User: What surface does this nanobody cover on its target, a BetR domain protein from Bacillota?

Target: MDSQALKVELLTKRKKAGDISDALGISKSAFYRKLKGETAFTQVEIVKIREILGITNERMIEIFFNEEVS

Starting nanobody: QVQLQESGGGSVQAGGSLTLSCAASGYTEGIVRMGWFRQAPGKENEGVAAIFIASGRTTYADSVKGRFTISRDNAKDTVYLRMNSLKPEDTAIYYCASLTFRAENIYVERYWGQGTQVTVSS

Backbone model:
């Protein structure tokens, strides 16, 4: 997961951590650990973030599925 | 739901060139990214190149930059890997892969082809 790209999208779309964590049903602390890349977002969480941020399917994959190795 | 069929593998001498093709069928409108992975004997699977279908943006592994080019045809259902300046270390089974997003907006899924052998002799 590309932490910097996700932070850029949050800033660009003017979304606060609380807006996202509430929509995901997790605490702000849990959200910050995921944003740092310490724990993973689930597929359901990724799709919800795509909807909240209004980003394209390509942008979602760029951010959350950016690894090219196994 | 997506089927991937590779072709174009074979044997070539070092310094030579090959072009691999990957034809997609089935639920192709959901494909977001297509790419190539490879696995050499005794090594882990590694990503080689990828292309985003809508934008055409490409990415490459450092080991192949400047030598390999990924492209797609106008129909977007077929991607190509043009491999130039081949080295013995490029010897591997090459797999086509797709990242596909379901129309229901629930899952990102990865699909694999059967693989095609590329052998580069010195």
């Amino acid at each position: 997961m590309d932490s910097q790209a996700l932070k850029v999208e949050l800033l660009t779309k003017r979304k606060k951590a609380g807006d996202i964590s509430d929509a995901l049903g997790i605490s702000k602390s849990a959200f910050y650990r995921k944003l740092k890349g310490e724990t993973a977002f689930t597929q359901v969480e990724i799709v919800k973030i795509r909807e909240i941020l209004g980003i394209t399917n390509e942008r979602m994959i760029e951010i959350f599925f950016n690894e090219e190795v196994s | 739901q997506v089927q991937l069929q590779e072709s174009g593998g074979g044997s070539v001498q070092a310094g030579g060139s090959l072009t691999l093709s990957c034809a997609a069928s089935g639920y192709t409108e959901g494909i977001v990214r297509m790419g190539w992975f490879r696995q050499a004997p005794g090594k882990e699977n590694e990503g080689v190149a990828a292309i985003f279908i809508a934008s055409g943006r490409t990415t490459y592994a450092d080991s192949v930059k400047g030598r390999f080019t990924i492209s797609r045809d106008n129909a977007k259902d077929t991607v190509y890997l043009r491999m130039n300046s081949l080295k013995p270390e490029d010897t591997a089974i090459y797999y086509c892969a797709s990242l596909t997003f379901r129309a229901e907006n629930i899952y990102v899924e990865r699909y694999w082809g059967q693989g095609t052998q590329v052998t580069v002799s010195s």

Model: It covers helices near the target's C-terminus, where hydrophobic Val47, Met60, Ile61 and Phe65 lie alongside acidic Glu58, Glu62 and Glu68. Numbering is sequential along each chain, not an antibody scheme. All structures and binding outcomes here are computed, not measured.

User: Is complex formation favoured or disfavoured by valine in place of Tyr107 and isoleucine in place of Val108, in the binder's CDR3?

Model: Favoured, by prediction. Residue 107 only grazes the target's Gln43 either way. Ile108 keeps its backbone hydrogen bond to Gln43 and its contact with Phe65, and trades Ile61 for packing against Gln43, Val47 and Met60. The larger side chain may fill this hydrophobic patch better, though neither swap is tried alone. This becomes the parent, the best design so far, on which the next round builds.

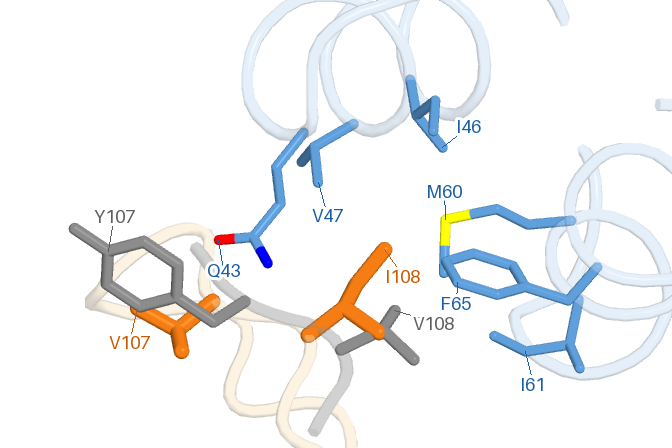
Isoleucine in place of Val108 and valine in place of Tyr107, with old side chains gray, new ones orange and target residues, including Gln43, Val47, Met60 and Phe65, blue. These views use one predicted model apiece and draw its polar contacts as dashes; a bond that most other predictions lack is treated as absent in the text.

User: Is glycine in place of Ile106 worth it?

Model: Probably, yes. A gain in binding is predicted. Ile106 rests against the target's Val47, which glycine hardly reaches, so contacts don't explain the gain; perhaps CDR3 settles more easily. Gly106 joins the parent.

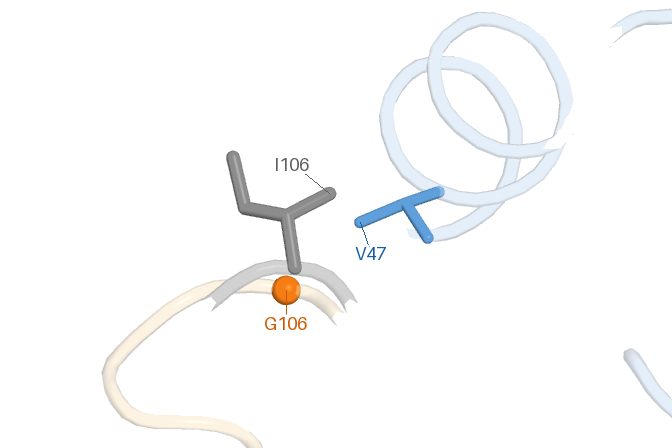
Glycine in place of Ile106, beside target Val47.

User: Suppose I introduce serine in place of Thr59, tryptophan in place of Leu99 and alanine in place of Gly106. What happens?

Model: Predicted binding decreases, so the parent stands. Residue 59 still only brushes the target's Val69, and Ala106 meets Val47. Trp99 keeps leucine's contacts with Ile61 and Phe65 and adds a hydrogen bond to Glu68. However, the binder's Arg33 loses its salt bridge to Glu68, its hydrogen bond to Phe65's backbone and its packing on Ile61. The bulky indole may displace it.

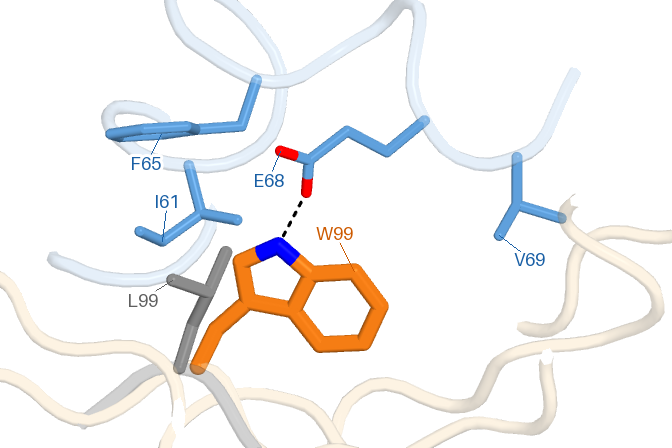
Tryptophan in place of Leu99, with target Ile61, Phe65, Glu68 and Val69.

User: What happens to binding with valine in place of Thr100, leucine in place of Phe101 and leucine in place of Ile108?

Model: It likely goes down sharply, and the parent stays. No reliable complex is predicted. Thr100 has no stable target contact, but Phe101 lies against the target's Val47, Arg50, Asn57 and Met60, and Ile108 shares Val47 and Met60. Leucines may fit this patch poorly despite being hydrophobic.

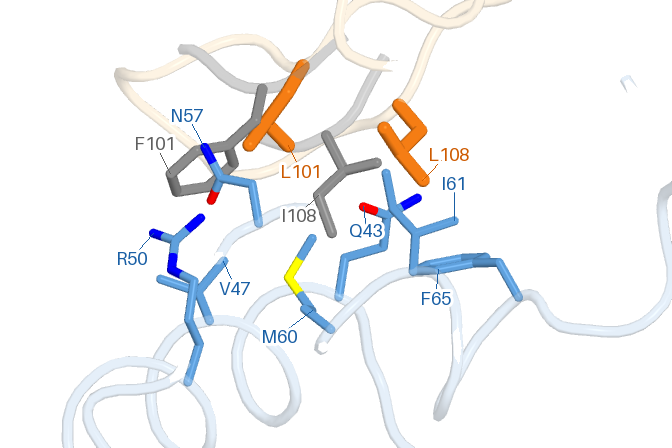
Leucine in place of both Phe101 and Ile108, with target residues including Val47, Arg50, Met60 and Phe65.

User: Would histidine in place of Val32, threonine in place of Ile108 and asparagine in place of Arg110 tighten or loosen the grip?

Model: Loosen it greatly, by prediction, leaving the binding position uncertain. In the parent, which stays, Val32 of CDR1 sits against the target's Asn57, Glu58 and Ile61, and Arg110 forms a salt bridge with Glu68. The swaps make hydrophobic contact points polar and remove a charge; any could matter.

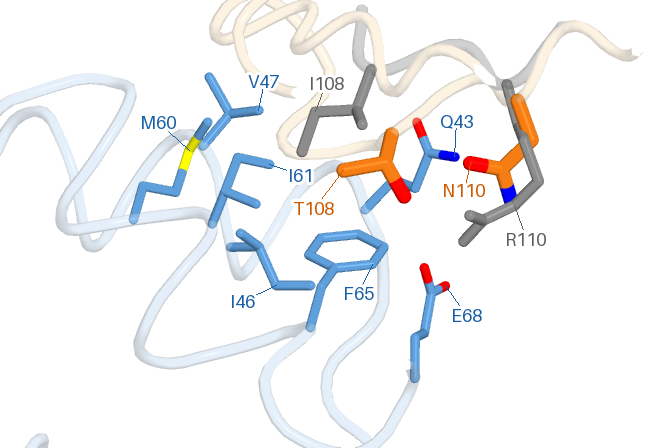
Threonine in place of Ile108 and asparagine in place of Arg110, overlaid on the parent's pose near target Met60, Phe65 and Glu68.

User: Is complex formation favoured or disfavoured by valine in place of Ala54, in CDR2?

Model: Neither; predicted formation is about the same. Both residues hydrogen-bond to the target's Glu58 through their backbone, which needs no particular side chain. The parent keeps alanine.

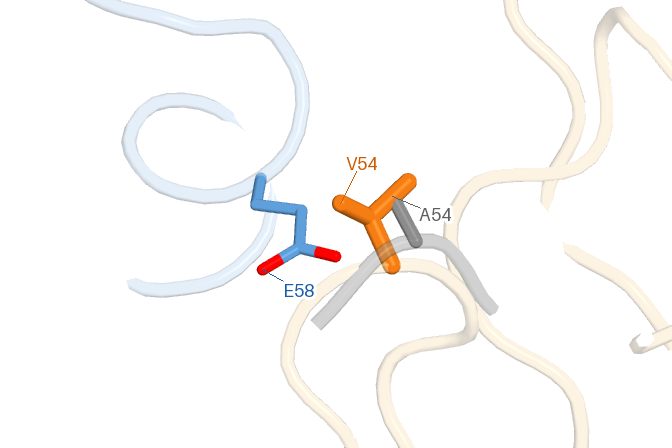
Valine in place of Ala54, beside target Glu58.

User: Are asparagine in place of Ser55, glutamate in place of Arg57 and glutamine in place of Arg110 worth it?

Model: Probably not; binding is predicted to fall steeply, with no dependable placement. In the retained parent, Ser55 hydrogen-bonds to the target's Glu58, while the arginines pair with Glu62 and Glu68. Losing both positive charges and adding a negative one plausibly clashes with this acidic surface.

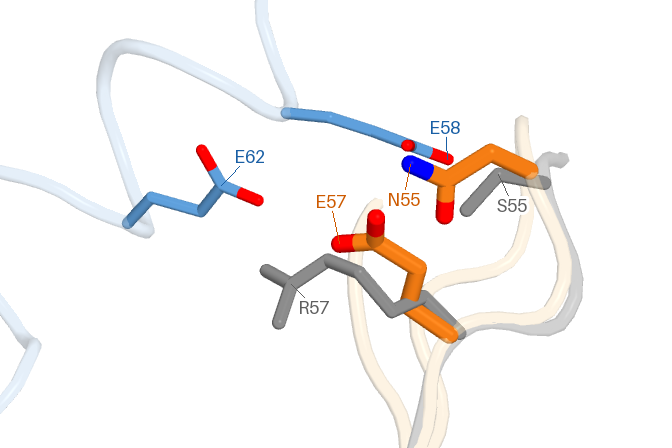
Asparagine in place of Ser55 and glutamate in place of Arg57, overlaid on the parent's pose by target Glu58 and Glu62.

User: Suppose I introduce serine in place of Glu29, threonine in place of Asn105 and histidine in place of Arg110. What happens?

Model: Predicted binding increases, and all three swaps enter the parent. Positions 29 and 105 make no lasting target contact before or after. His110 exchanges the salt bridge for a hydrogen bond to the target's Glu68 and packs against Glu68 and Phe65. The binder's Ala50 also reaches Val69. A polar ring may suit this mixed site, though removing Glu29's negative charge could also help.

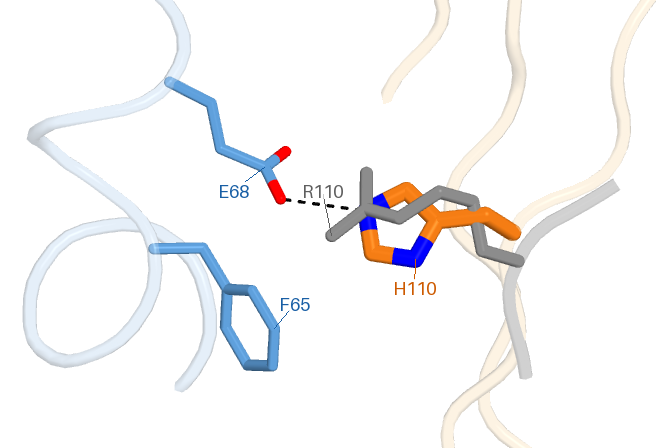
Histidine in place of Arg110, with target Phe65 and Glu68.

User: What happens to binding with valine in place of Arg33, asparagine in place of Ala54 and glutamine in place of Phe101?

Model: It likely drops a long way, so the parent holds. No convincing complex emerges. Ala54 now only skims the target's Glu58, but valine cannot reproduce Arg33's salt bridge to Glu68, and glutamine lacks the ring that covers Val47 and Met60. Either loss could be costly.

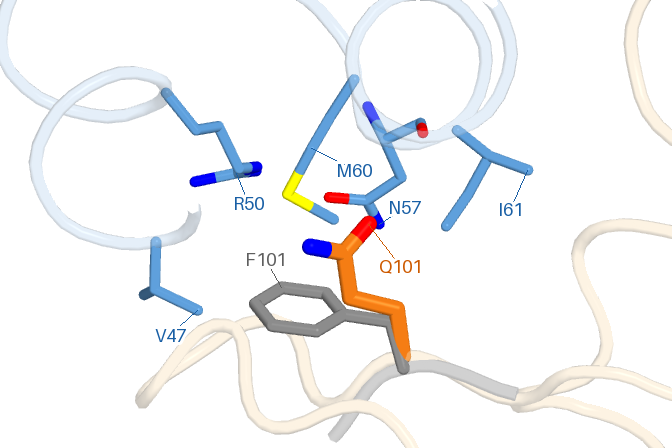
Glutamine in place of Phe101, overlaid on the parent's pose among target Val47, Arg50, Asn57, Met60 and Ile61.

User: Would leucine in place of Val32, valine in place of Arg33 and asparagine in place of Ala54 tighten or loosen the grip?

Model: Loosen it markedly, by prediction, with no trustworthy fit, so none is kept. Phe101 is intact this time. Arg33's polar links to the target's Phe65 and Glu68 are again forfeited, and leucine may crowd Ile61, but the effects can't be separated.

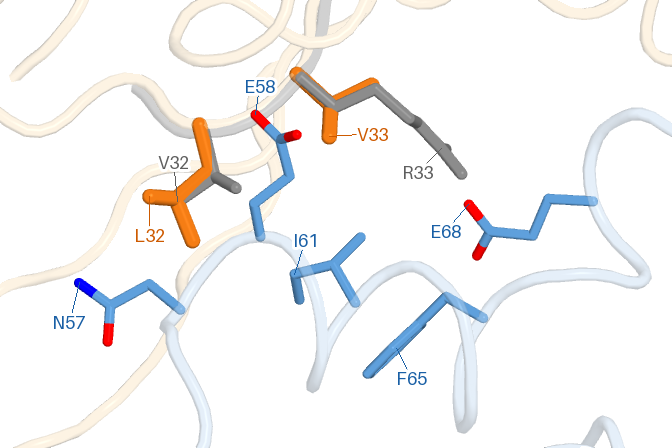
Leucine in place of Val32 and valine in place of Arg33, overlaid on the parent's pose near target Ile61, Phe65 and Glu68.

User: Is complex formation favoured or disfavoured by tryptophan in place of Ala50, histidine in place of Phe52 and threonine in place of Leu99?

Model: Strongly disfavoured in the prediction, which leaves the pose unresolved. The parent stays, with Ala50 against the target's Val69, Phe52 across Glu58, Ile61 and Glu62, and Leu99 on Ile61 and Phe65. Tryptophan may not fit, while the other swaps probably thin the hydrophobic cover over Ile61.

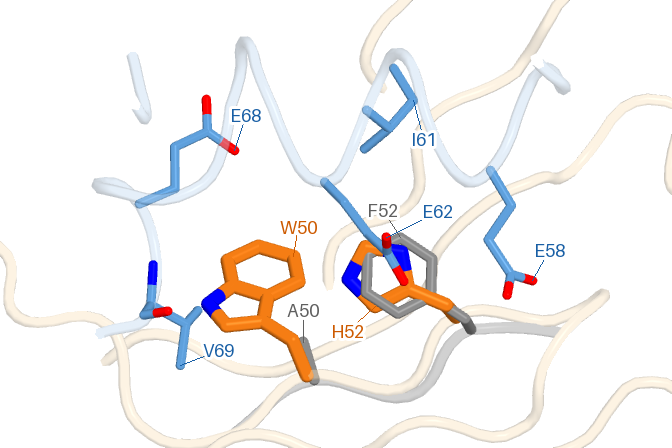
Tryptophan in place of Ala50 and histidine in place of Phe52, overlaid on the parent's pose near target Ile61, Glu62 and Val69.

User: Are threonine in place of Arg57 and leucine in place of Phe101 worth it?

Model: Probably not; a large fall in binding is predicted, without a reliable pose, and both are dropped. Threonine cannot form a salt bridge with the target's Glu62, and leucine offers Val47 and Met60 less surface. Either might be responsible.

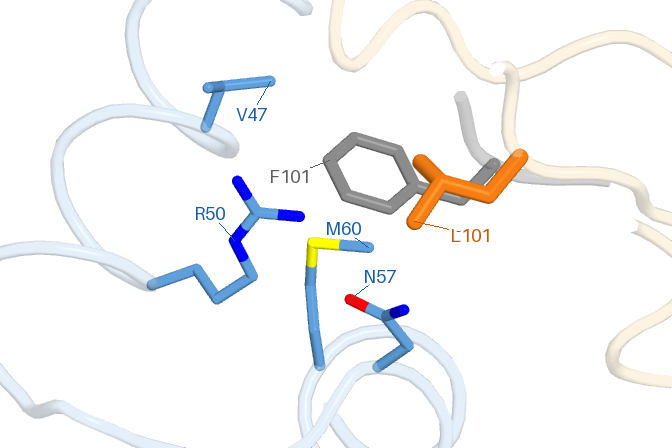
Leucine in place of Phe101, with target Val47, Arg50, Asn57 and Met60.

User: Suppose I introduce asparagine in place of Ala54 and glutamine in place of Val107. What happens?

Model: Predicted binding decreases greatly, and the binder's placement is unclear. Ala54 and Val107 only graze the target's Glu58 and Gln43 respectively, so contacts don't explain it. The parent is unchanged.

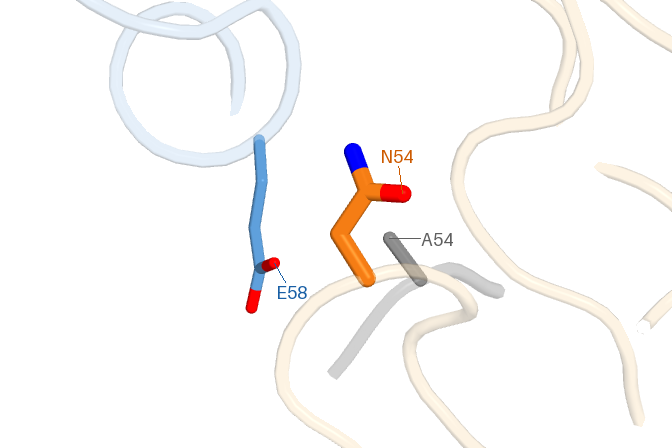
Asparagine in place of Ala54, beside target Glu58.

User: What happens to binding with only leucine in place of Phe101?

Model: It likely goes down a great deal. Leucine keeps the target's Asn57 but loses Val47, Arg50 and Met60, and Ile108's added contact with Ile61 doesn't compensate. The broad aromatic ring appears necessary to span this site, and this swap alone could account for the earlier rounds containing it. Phe101 stays.

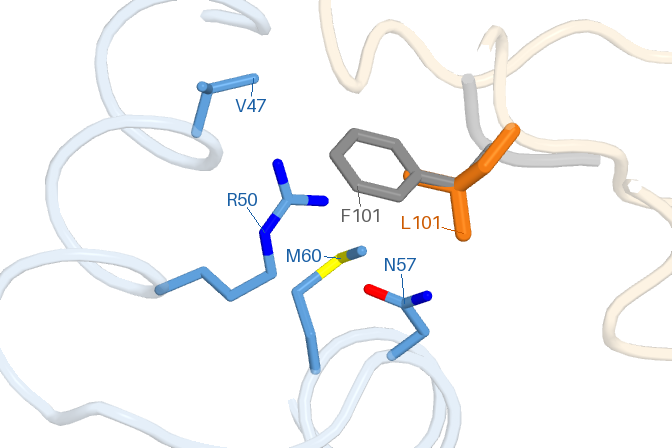
Leucine in place of Phe101, among target Val47, Arg50, Asn57 and Met60.

User: Would aspartate in place of Phe101 tighten or loosen the grip?

Model: Loosen it severely, by prediction, with no credible pose. Although the target's Arg50 is nearby, a short, charged side chain probably cannot replace the ring's packing on Val47 and Met60. The parent stands.

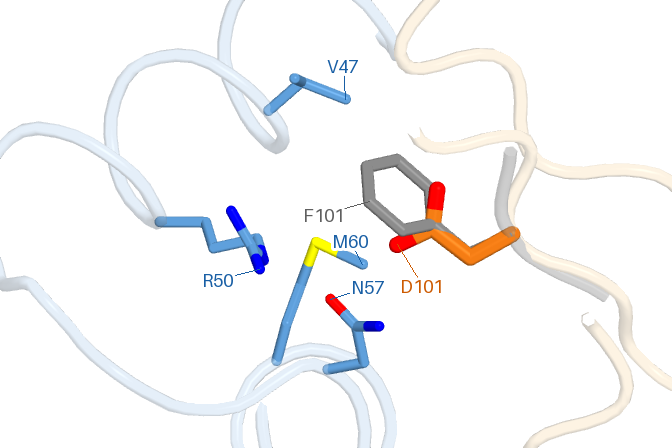
Aspartate in place of Phe101, overlaid on the parent's pose by target Val47, Arg50, Asn57 and Met60.

User: Is complex formation favoured or disfavoured by arginine in place of Val32?

Model: Heavily disfavoured, by prediction, with no settled binding position. Valine nestles against the target's Asn57, Glu58 and Ile61. Arginine could in principle pair with Glu58, but space seems tight, consistent with the rounds containing histidine or leucine here. Val32 stays.

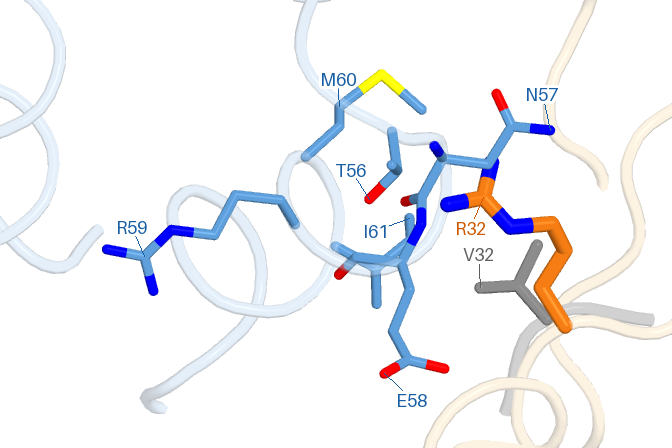
Arginine in place of Val32, overlaid on the parent's pose near target Asn57, Glu58 and Ile61.

User: Which design is best overall, and what does this target want?

Model: The best carries Ser29, Thr105, Gly106, Val107, Ile108 and His110. It is predicted to bind far better than the start, with moderate confidence in the modelled interface.

Final nanobody: QVQLQESGGGSVQAGGSLTLSCAASGYTSGIVRMGWFRQAPGKENEGVAAIFIASGRTTYADSVKGRFTISRDNAKDTVYLRMNSLKPEDTAIYYCASLTFRAETGVIEHYWGQGTQVTVSS

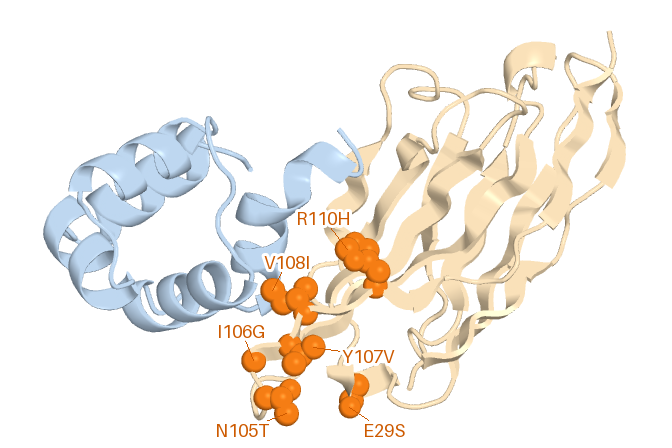
The whole final complex, with the target pale blue, the binder pale orange and side chains that differ from the start as orange spheres.

The predictions favour close hydrophobic packing bordered by partners for the target's glutamates. The clearest needs are the binder's aromatic Phe101 over the target's Val47 and Met60, and compact Val32 against Ile61. Glycine is preferred to isoleucine at binder position 106, while 54 accepts alanine or valine.

Grouped swaps give weaker support for hydrophobic Phe52, Leu99 and Ile108 over the target's nonpolar patch, and for the binder's Arg33 and His110 facing Glu68, Ser55 facing Glu58, and Arg57 facing Glu62. The predictions argue against leucine or aspartate at 101 and arginine at 32 and, less directly, against bulk that disturbs Arg33 or negative charge facing the glutamates.